A leucine on a helix of BolA-like protein 2, our target from placental mammals, stands out in this binding site: side chains from two helices of the starting design, a 64-residue minibinder, gather around it. All structures and binding outcomes described here come from computational prediction, and none has been measured.

Target sequence: MELSSDYLREKLQRGLEAEHVEVEDTTLNRCATSFRVLVVSAKFEGKPLLQRHRLVNECLAEELPHIHAFEQKTLTPEQWTRERRK

Starting binder sequence: SELEDLKEEYEDKVVNLFLRYERYFTDDLFEEYAERIKKAKSEKEMRKILMEFEKLLEEVARNN

Here is the predicted structure of the unmutated complex.
């Protein structure tokens, strides 16, 4: 399975109807494939942090077994607006 | 505040770490450590909590 930042970003955008997605390839030299993602979606509204992260994991269920390190930040649109003002 | 921003960052670290090992634990374990982060008064304390959590999760995973 070939995993790229663009592939992950597009899948997250589509699967979570995300208004904003950032994907960073954090793979270190000679290390297993790693990514960090930021996902902004209205689907996270009213959900506690653990459930928001589970939605992302469910969206990427086929990909996650092939990713060594996966870090995520899950924001509602309101949280993203507030975060950008910092 | 800067402390509250750090708490959000460390809560993200706790949930990401927990989800790697969730098949061995209930959500109660996550809630316990997330609450300890919320009550922390410094980043040093938050790092100590996170290190303790990581060690616990790795030890249980190693034994299964």
């Amino acid at each position: 399975m070939e995993l790229s930042s663009d592939y992950l970003r597009e899948k997250l955008q589509r699967g979570l109807e995300a208004e904003h997605v950032e994907v960073e390839d954090t793979t270190l030299n000679r290390c297993a494939t790693s990514f960090r993602v930021l996902v902004v979606s209205a689907k996270f509204e009213g959900k506690p942090l653990l459930q928001r992260h589970r939605l992302v994991n469910e969206c990427l269920a086929e990909e996650l077994p092939h990713i060594h390190a996966f870090e995520q930040k899950t924001l509602t649109p309101e949280q993203w607006t507030r975060e950008r003002r910092k | 505040s800067e402390l509250e921003d750090l708490k959000e960052e460390y809560e993200d670290k706790v949930v990401n770490l927990f989800l790697r090992y969730e098949r061995y634990f209930t959500d109660d374990l996550f809630e316990e450590y997330a609450e300890r982060i919320k009550k922390a008064k410094s980043e040093k304390e938050m790092r100590k909590i996170l290190m303790e959590f990581e060690k616990l999760l790795e030890e249980v995973a190693r034994n299964n």

That leucine is the target's Leu50, and its helical neighbours include Leu49, His53 and Arg54. Each round edits the baseline, meaning the best binder so far, and only improvements are carried forward.

Round 1 tries Glu31Tyr in the binder's second helix, where the glutamate has no lasting contact with the target. For this variant, the interface is predicted to bind about the same. The tyrosine only grazes target Pro48 and Leu50, probably too lightly to matter.

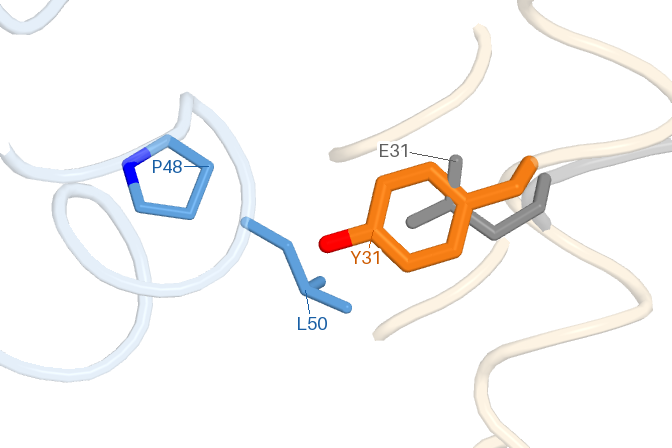
Glu31Tyr beside target Pro48 and Leu50, with the old side chain gray, the new one orange and target residues blue. Dashes in these pictures mark polar contacts in a single prediction; the text follows the consensus of the predictions, so the two can differ.

Round 2, Val15Asp, replaces a first-helix valine that rests against target Leu49, Leu50 and His53. With this edit, the modelled binder appears to bind far less tightly. No reliable bound arrangement emerges. A likely reason is that a charged group must shed its water to sit against leucines, and gets little in return.

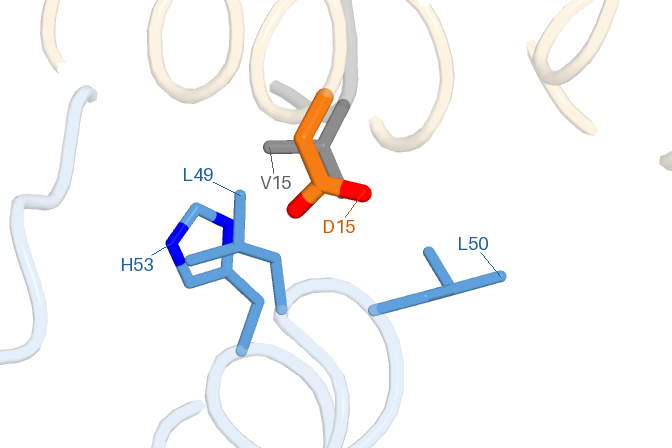
Val15Asp with target Leu49, Leu50 and His53.

Round 3 makes Glu11Arg in the first helix, where the glutamate brushes target Leu49. Afterwards, the binder is expected to hold on about as tightly as the baseline. Arginine brushes the same leucine, suggesting that charge matters little at this peripheral position.

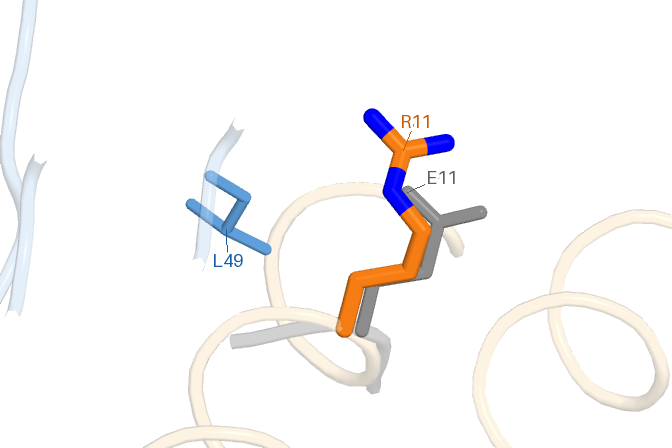
Glu11Arg with target Leu49.

Round 4 is Asp12Arg/Asp27Phe. In the first helix, Asp12 lightly touches target Leu49, His53 and Lys73; in the second, Asp27 leans on target Leu50 and forms a salt bridge with target Arg54. Predicted affinity falls far below the baseline, and the binder cannot be placed with confidence. Phenylalanine cannot keep the bridge, and the new arginine may repel target Lys73, but the two effects cannot be separated.

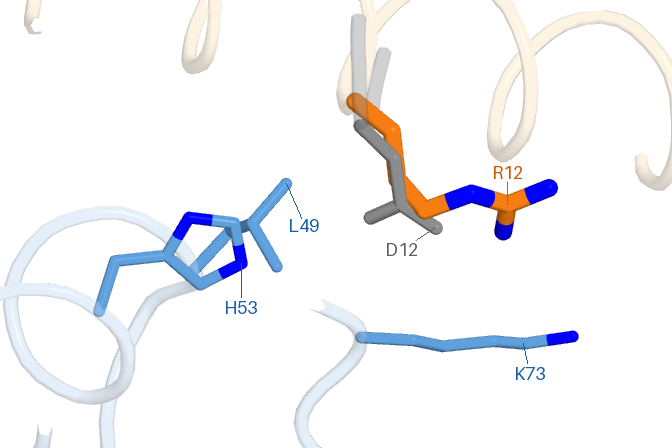
Asp12Arg with target Leu49, His53 and Lys73.

Round 5, Glu22Ile, changes a first-helix glutamate that also pairs with target Arg54. For this variant, the computed interface binds far worse. There is no dependable complex to inspect, but the loss of the charge pair is the likely cause.

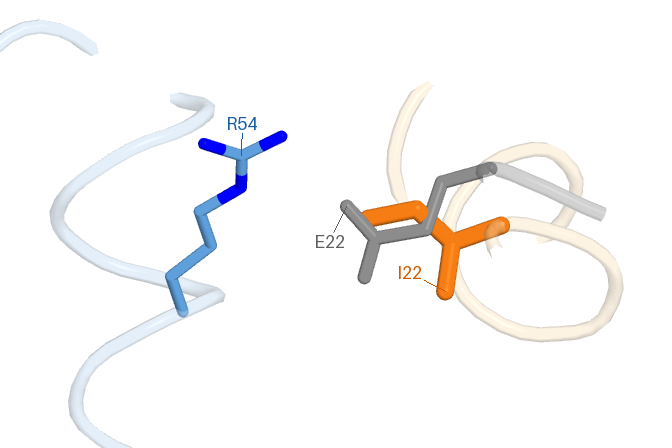
Glu22Ile with target Arg54.

Round 6 tries Asn16Leu in the first helix, where the asparagine skims target His53 and the strand residues Phe70, Glu71 and Gln72. With leucine, the binder is predicted to bind less tightly, and its placement becomes uncertain. An amide may suit this spot because it can hydrogen-bond to a strand, which a leucine side chain cannot.

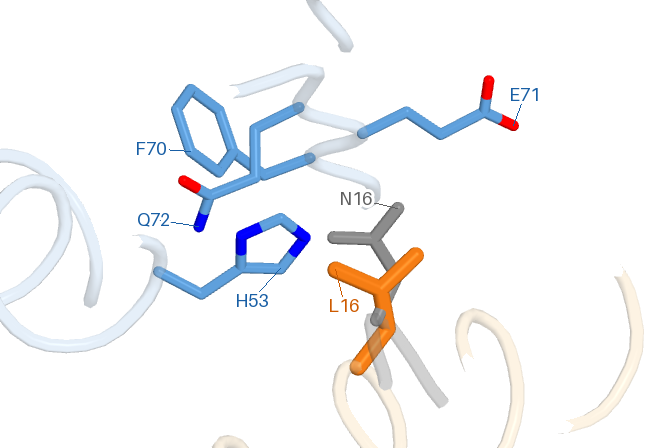
Asn16Leu with target His53, Phe70, Glu71 and Gln72.

Round 7 makes Phe25Leu in a binder loop, at a residue with no regular target contact. After this edit, the modelled binder holds on more tightly than the baseline, so Leu25 is carried forward. The leucine does not engage the target either, and contacts leave the gain unexplained.

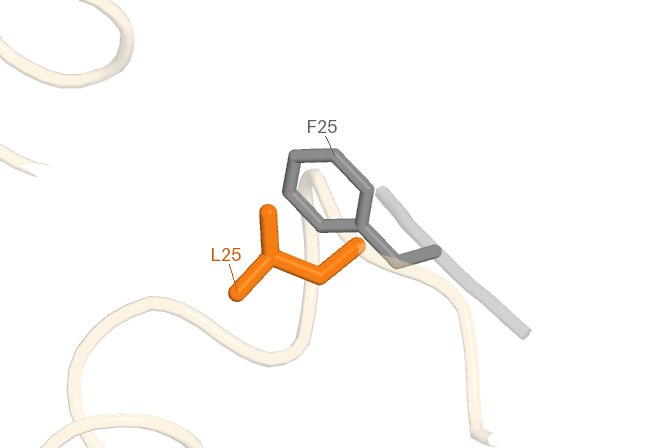
Phe25Leu, with no target residue near enough to draw.

Round 8, Val15His, returns to the valine lying against target Leu49, Leu50 and His53. Predicted affinity is greatly diminished versus the baseline, with no convincing bound structure. Histidine is larger and more polar than valine, and probably fits this largely nonpolar patch poorly.

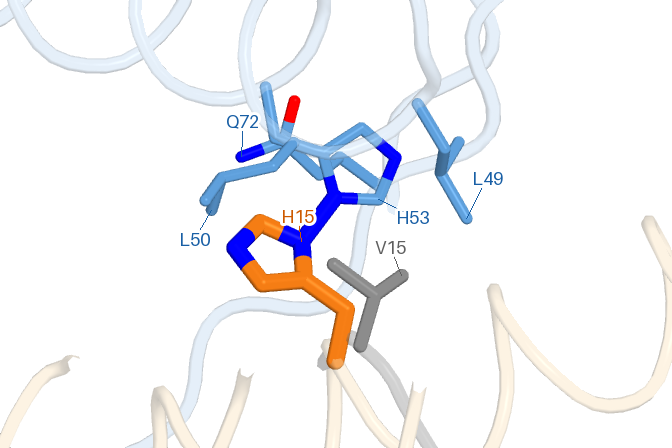
Val15His with target Leu49, Leu50, His53 and Gln72.

Round 9 tries Asp12Thr, at the aspartate that grazes target Leu49, His53 and Lys73. For this variant, the interface is predicted to bind better, and Thr12 joins the baseline. Threonine lightly touches target Leu49, His53 and Gln72. A small neutral residue may be easier to accommodate beside the leucine, though such faint contacts make this tentative.

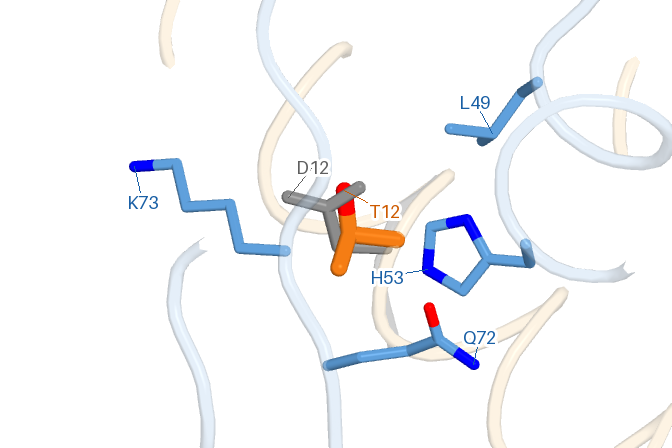
Asp12Thr with target Leu49, His53, Gln72 and Lys73.

Round 10 makes Glu54Arg in the binder's third helix, where the glutamate has no steady partner on the target. With it, the modelled binder appears to bind about as tightly as before. The arginine finds no partner either, which probably explains why reversing the charge does so little.

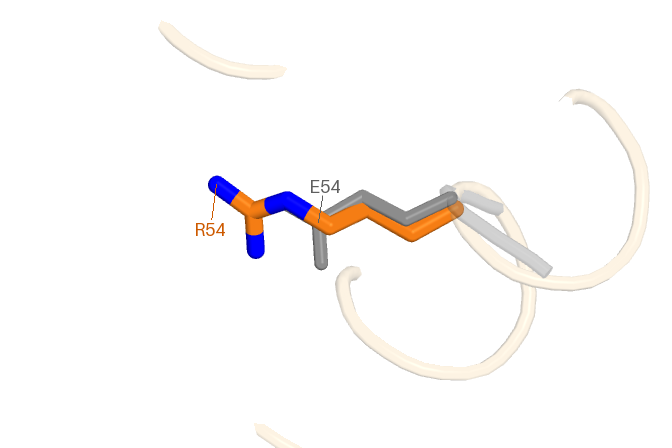
The binder's Glu54Arg, with no target residue close enough to show.

Round 11 is Leu29Asp/Phe30Tyr, both in the second helix. Leu29 makes no lasting target contact, while Phe30 lies against target Leu50. After these edits, the binder is expected to hold on more tightly than the baseline, and both are kept. Tyr30 preserves the packing, and Asp29 stays out of the interface. Elsewhere, binder Glu8 gains a salt bridge with target Arg52. A small shift in how the binder sits may be responsible, but neither edit can be credited alone.

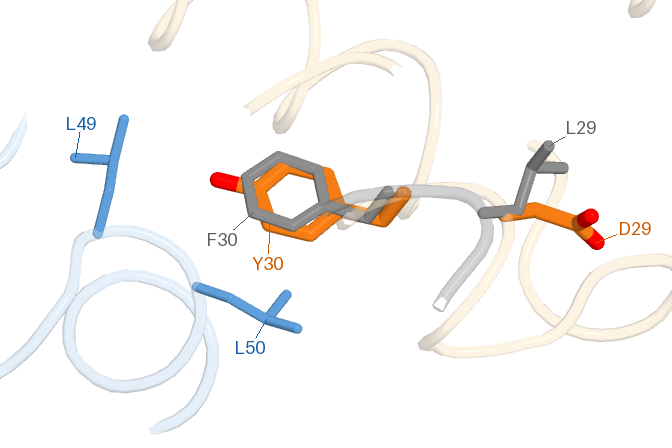
Leu29Asp/Phe30Tyr with target Leu49 and Leu50.

Round 12, Lys44Arg/Asn64Ser, alters the third helix and the binder's tail, at residues without steady target contacts. Predicted affinity stays near that of the baseline, which is left unchanged. Neither new residue engages the target, as seems reasonable for mild substitutions outside the interface.

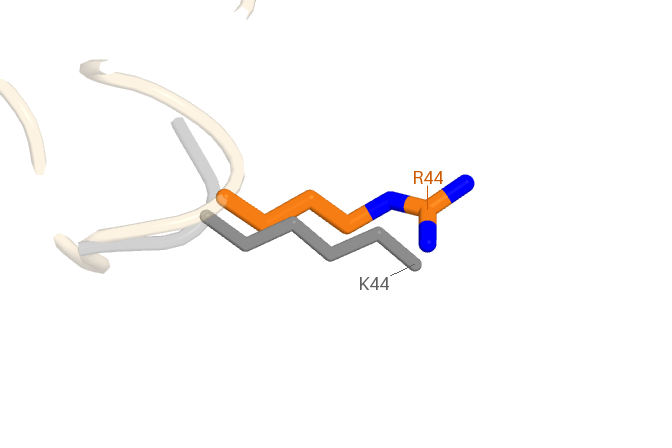
Lys44Arg, with no target residue within drawing range.

Round 13 tries Val15Ser, again at the valine nestled among target Leu49, Leu50 and His53. For this variant, the computed interface binds worse. Serine makes a hydrogen bond to target His53, and binder Asn16 now rests against target Gln72, but the valine's packing is gone. The new polar contact apparently does not repay the lost hydrophobic ones.

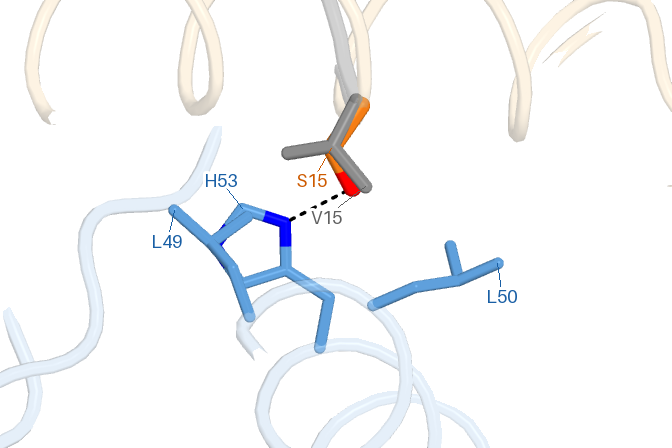
Val15Ser with target Leu49, Leu50 and His53.

Round 14, Val15Pro, replaces the same valine, with the same three target neighbours. With proline, the binder is predicted to bind far less tightly, and no trustworthy complex results. Proline is nonpolar but lacks the backbone amide hydrogen that a helix relies on, so it probably distorts the first helix.

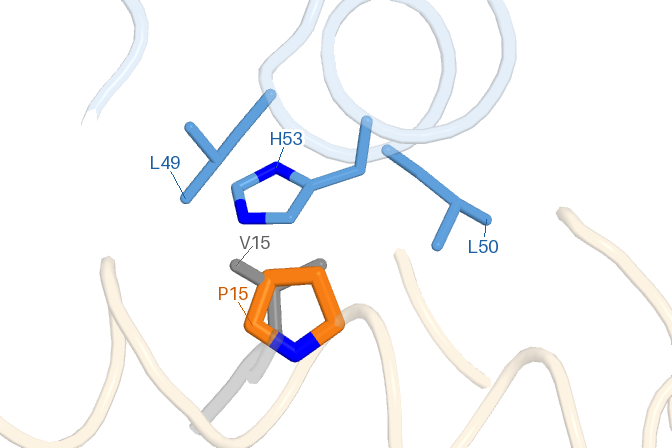
Val15Pro with target Leu49, Leu50 and His53.

Round 15 makes Phe18Gln, where a first-helix aromatic ring presses on target Leu50. Afterwards, the modelled binder holds on far more loosely than the baseline, and its position is unresolved. A flexible polar side chain is probably a poor substitute for the ring's broad hydrophobic face.

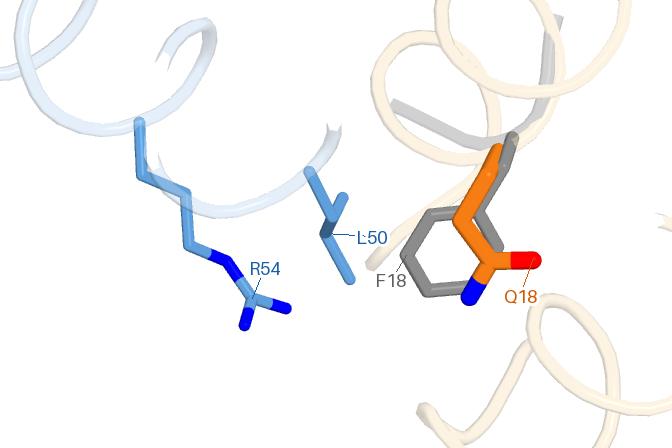
Phe18Gln with target Leu50 and Arg54.

Round 16 is Asn16Ser/Asp27Tyr. In the current baseline, Asn16 hydrogen-bonds to the backbone of target Gln72, and Asp27 pairs with target Arg54. Computed affinity drops sharply, leaving no reliable binding geometry. Serine may be too short to reach the strand, and tyrosine lacks the negative charge; either or both could be responsible.

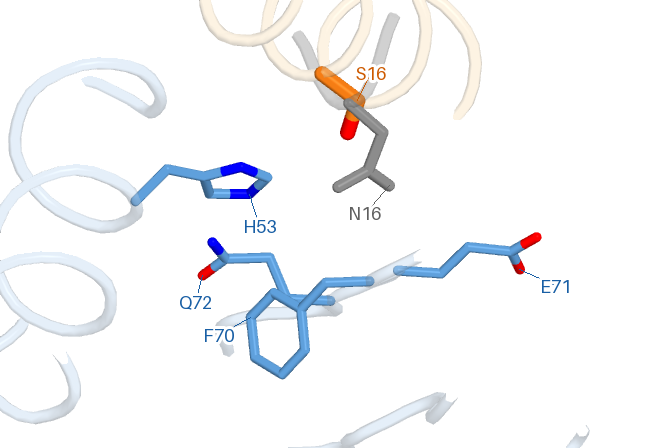
Asn16Ser with target His53, Phe70, Glu71 and Gln72.

Round 17 tries Arg20Thr/Asp27Trp. Arg20, in the first helix, just reaches His68 in a target loop, while Asp27 bridges to target Arg54. For this variant, the interface is predicted to bind far worse, with no settled placement. All three variants lacking Asp27 fare badly, which points to its salt bridge, although each carries a second edit.

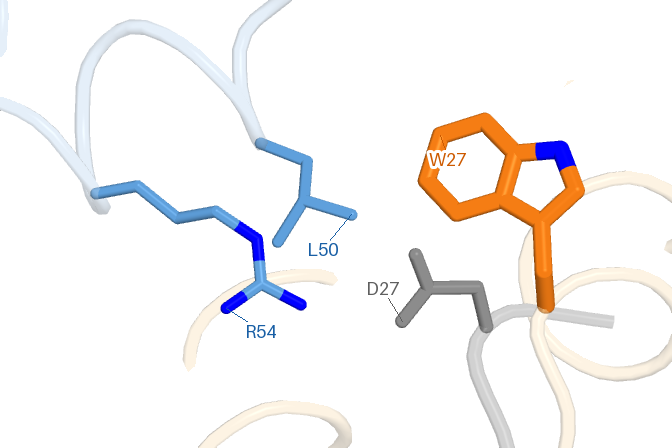
Asp27Trp with target Leu50 and Arg54.

Round 18, Leu19Trp, changes a first-helix leucine seated against target Leu50 and His53. With tryptophan, the modelled binder appears to bind much less tightly. The ring still contacts both residues, but binder Glu22 loses its salt bridge with target Arg54. The extra bulk probably disturbs that neighbouring pair.

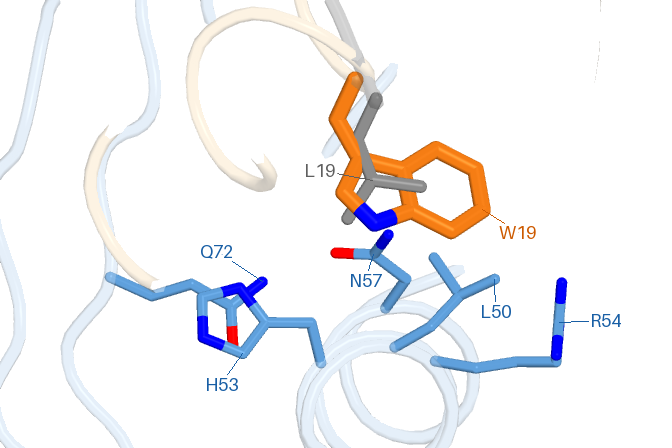
Leu19Trp with target Leu50, His53, Arg54, Asn57 and Gln72.

The best design overall carries Asp12Thr/Phe25Leu/Leu29Asp/Phe30Tyr. It is predicted to bind far better than the starting binder, and its interface is modelled with confidence.

Final binder sequence: SELEDLKEEYETKVVNLFLRYERYLTDDDYEEYAERIKKAKSEKEMRKILMEFEKLLEEVARNN

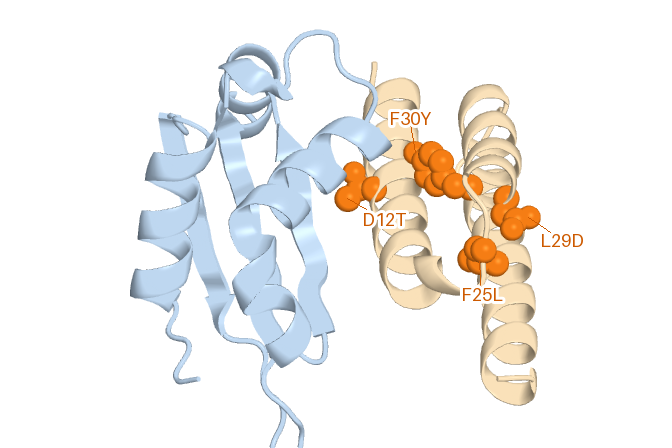
The final complex, with the target pale blue, the binder pale orange and side chains that differ from the start as orange spheres.

For this target, the predictions favor hydrophobic packing around its Leu49, Leu50 and His53. The binder supplies a compact valine at position 15, a leucine at 19 and aromatic rings at 18 and 30. Polar contacts surround that core. Binder Glu22 and Asp27 pair with target Arg54, and binder Asn16 bonds to the backbone of target Gln72. Binder Glu8 engages target Arg52 and Gln79, and binder Asp5 pairs with target Lys86, though neither acid is tested by an edit. The predictions also prefer threonine to aspartate at binder position 12, leucine to phenylalanine at 25, and Asp29 with Tyr30 as a pair.

They disfavor charged or polar residues and proline at binder position 15, glutamine at 18, tryptophan's bulk at 19 and leucine at 16. They also argue against removing the acids that face target Arg54, directly for Glu22 and more tentatively for Asp27.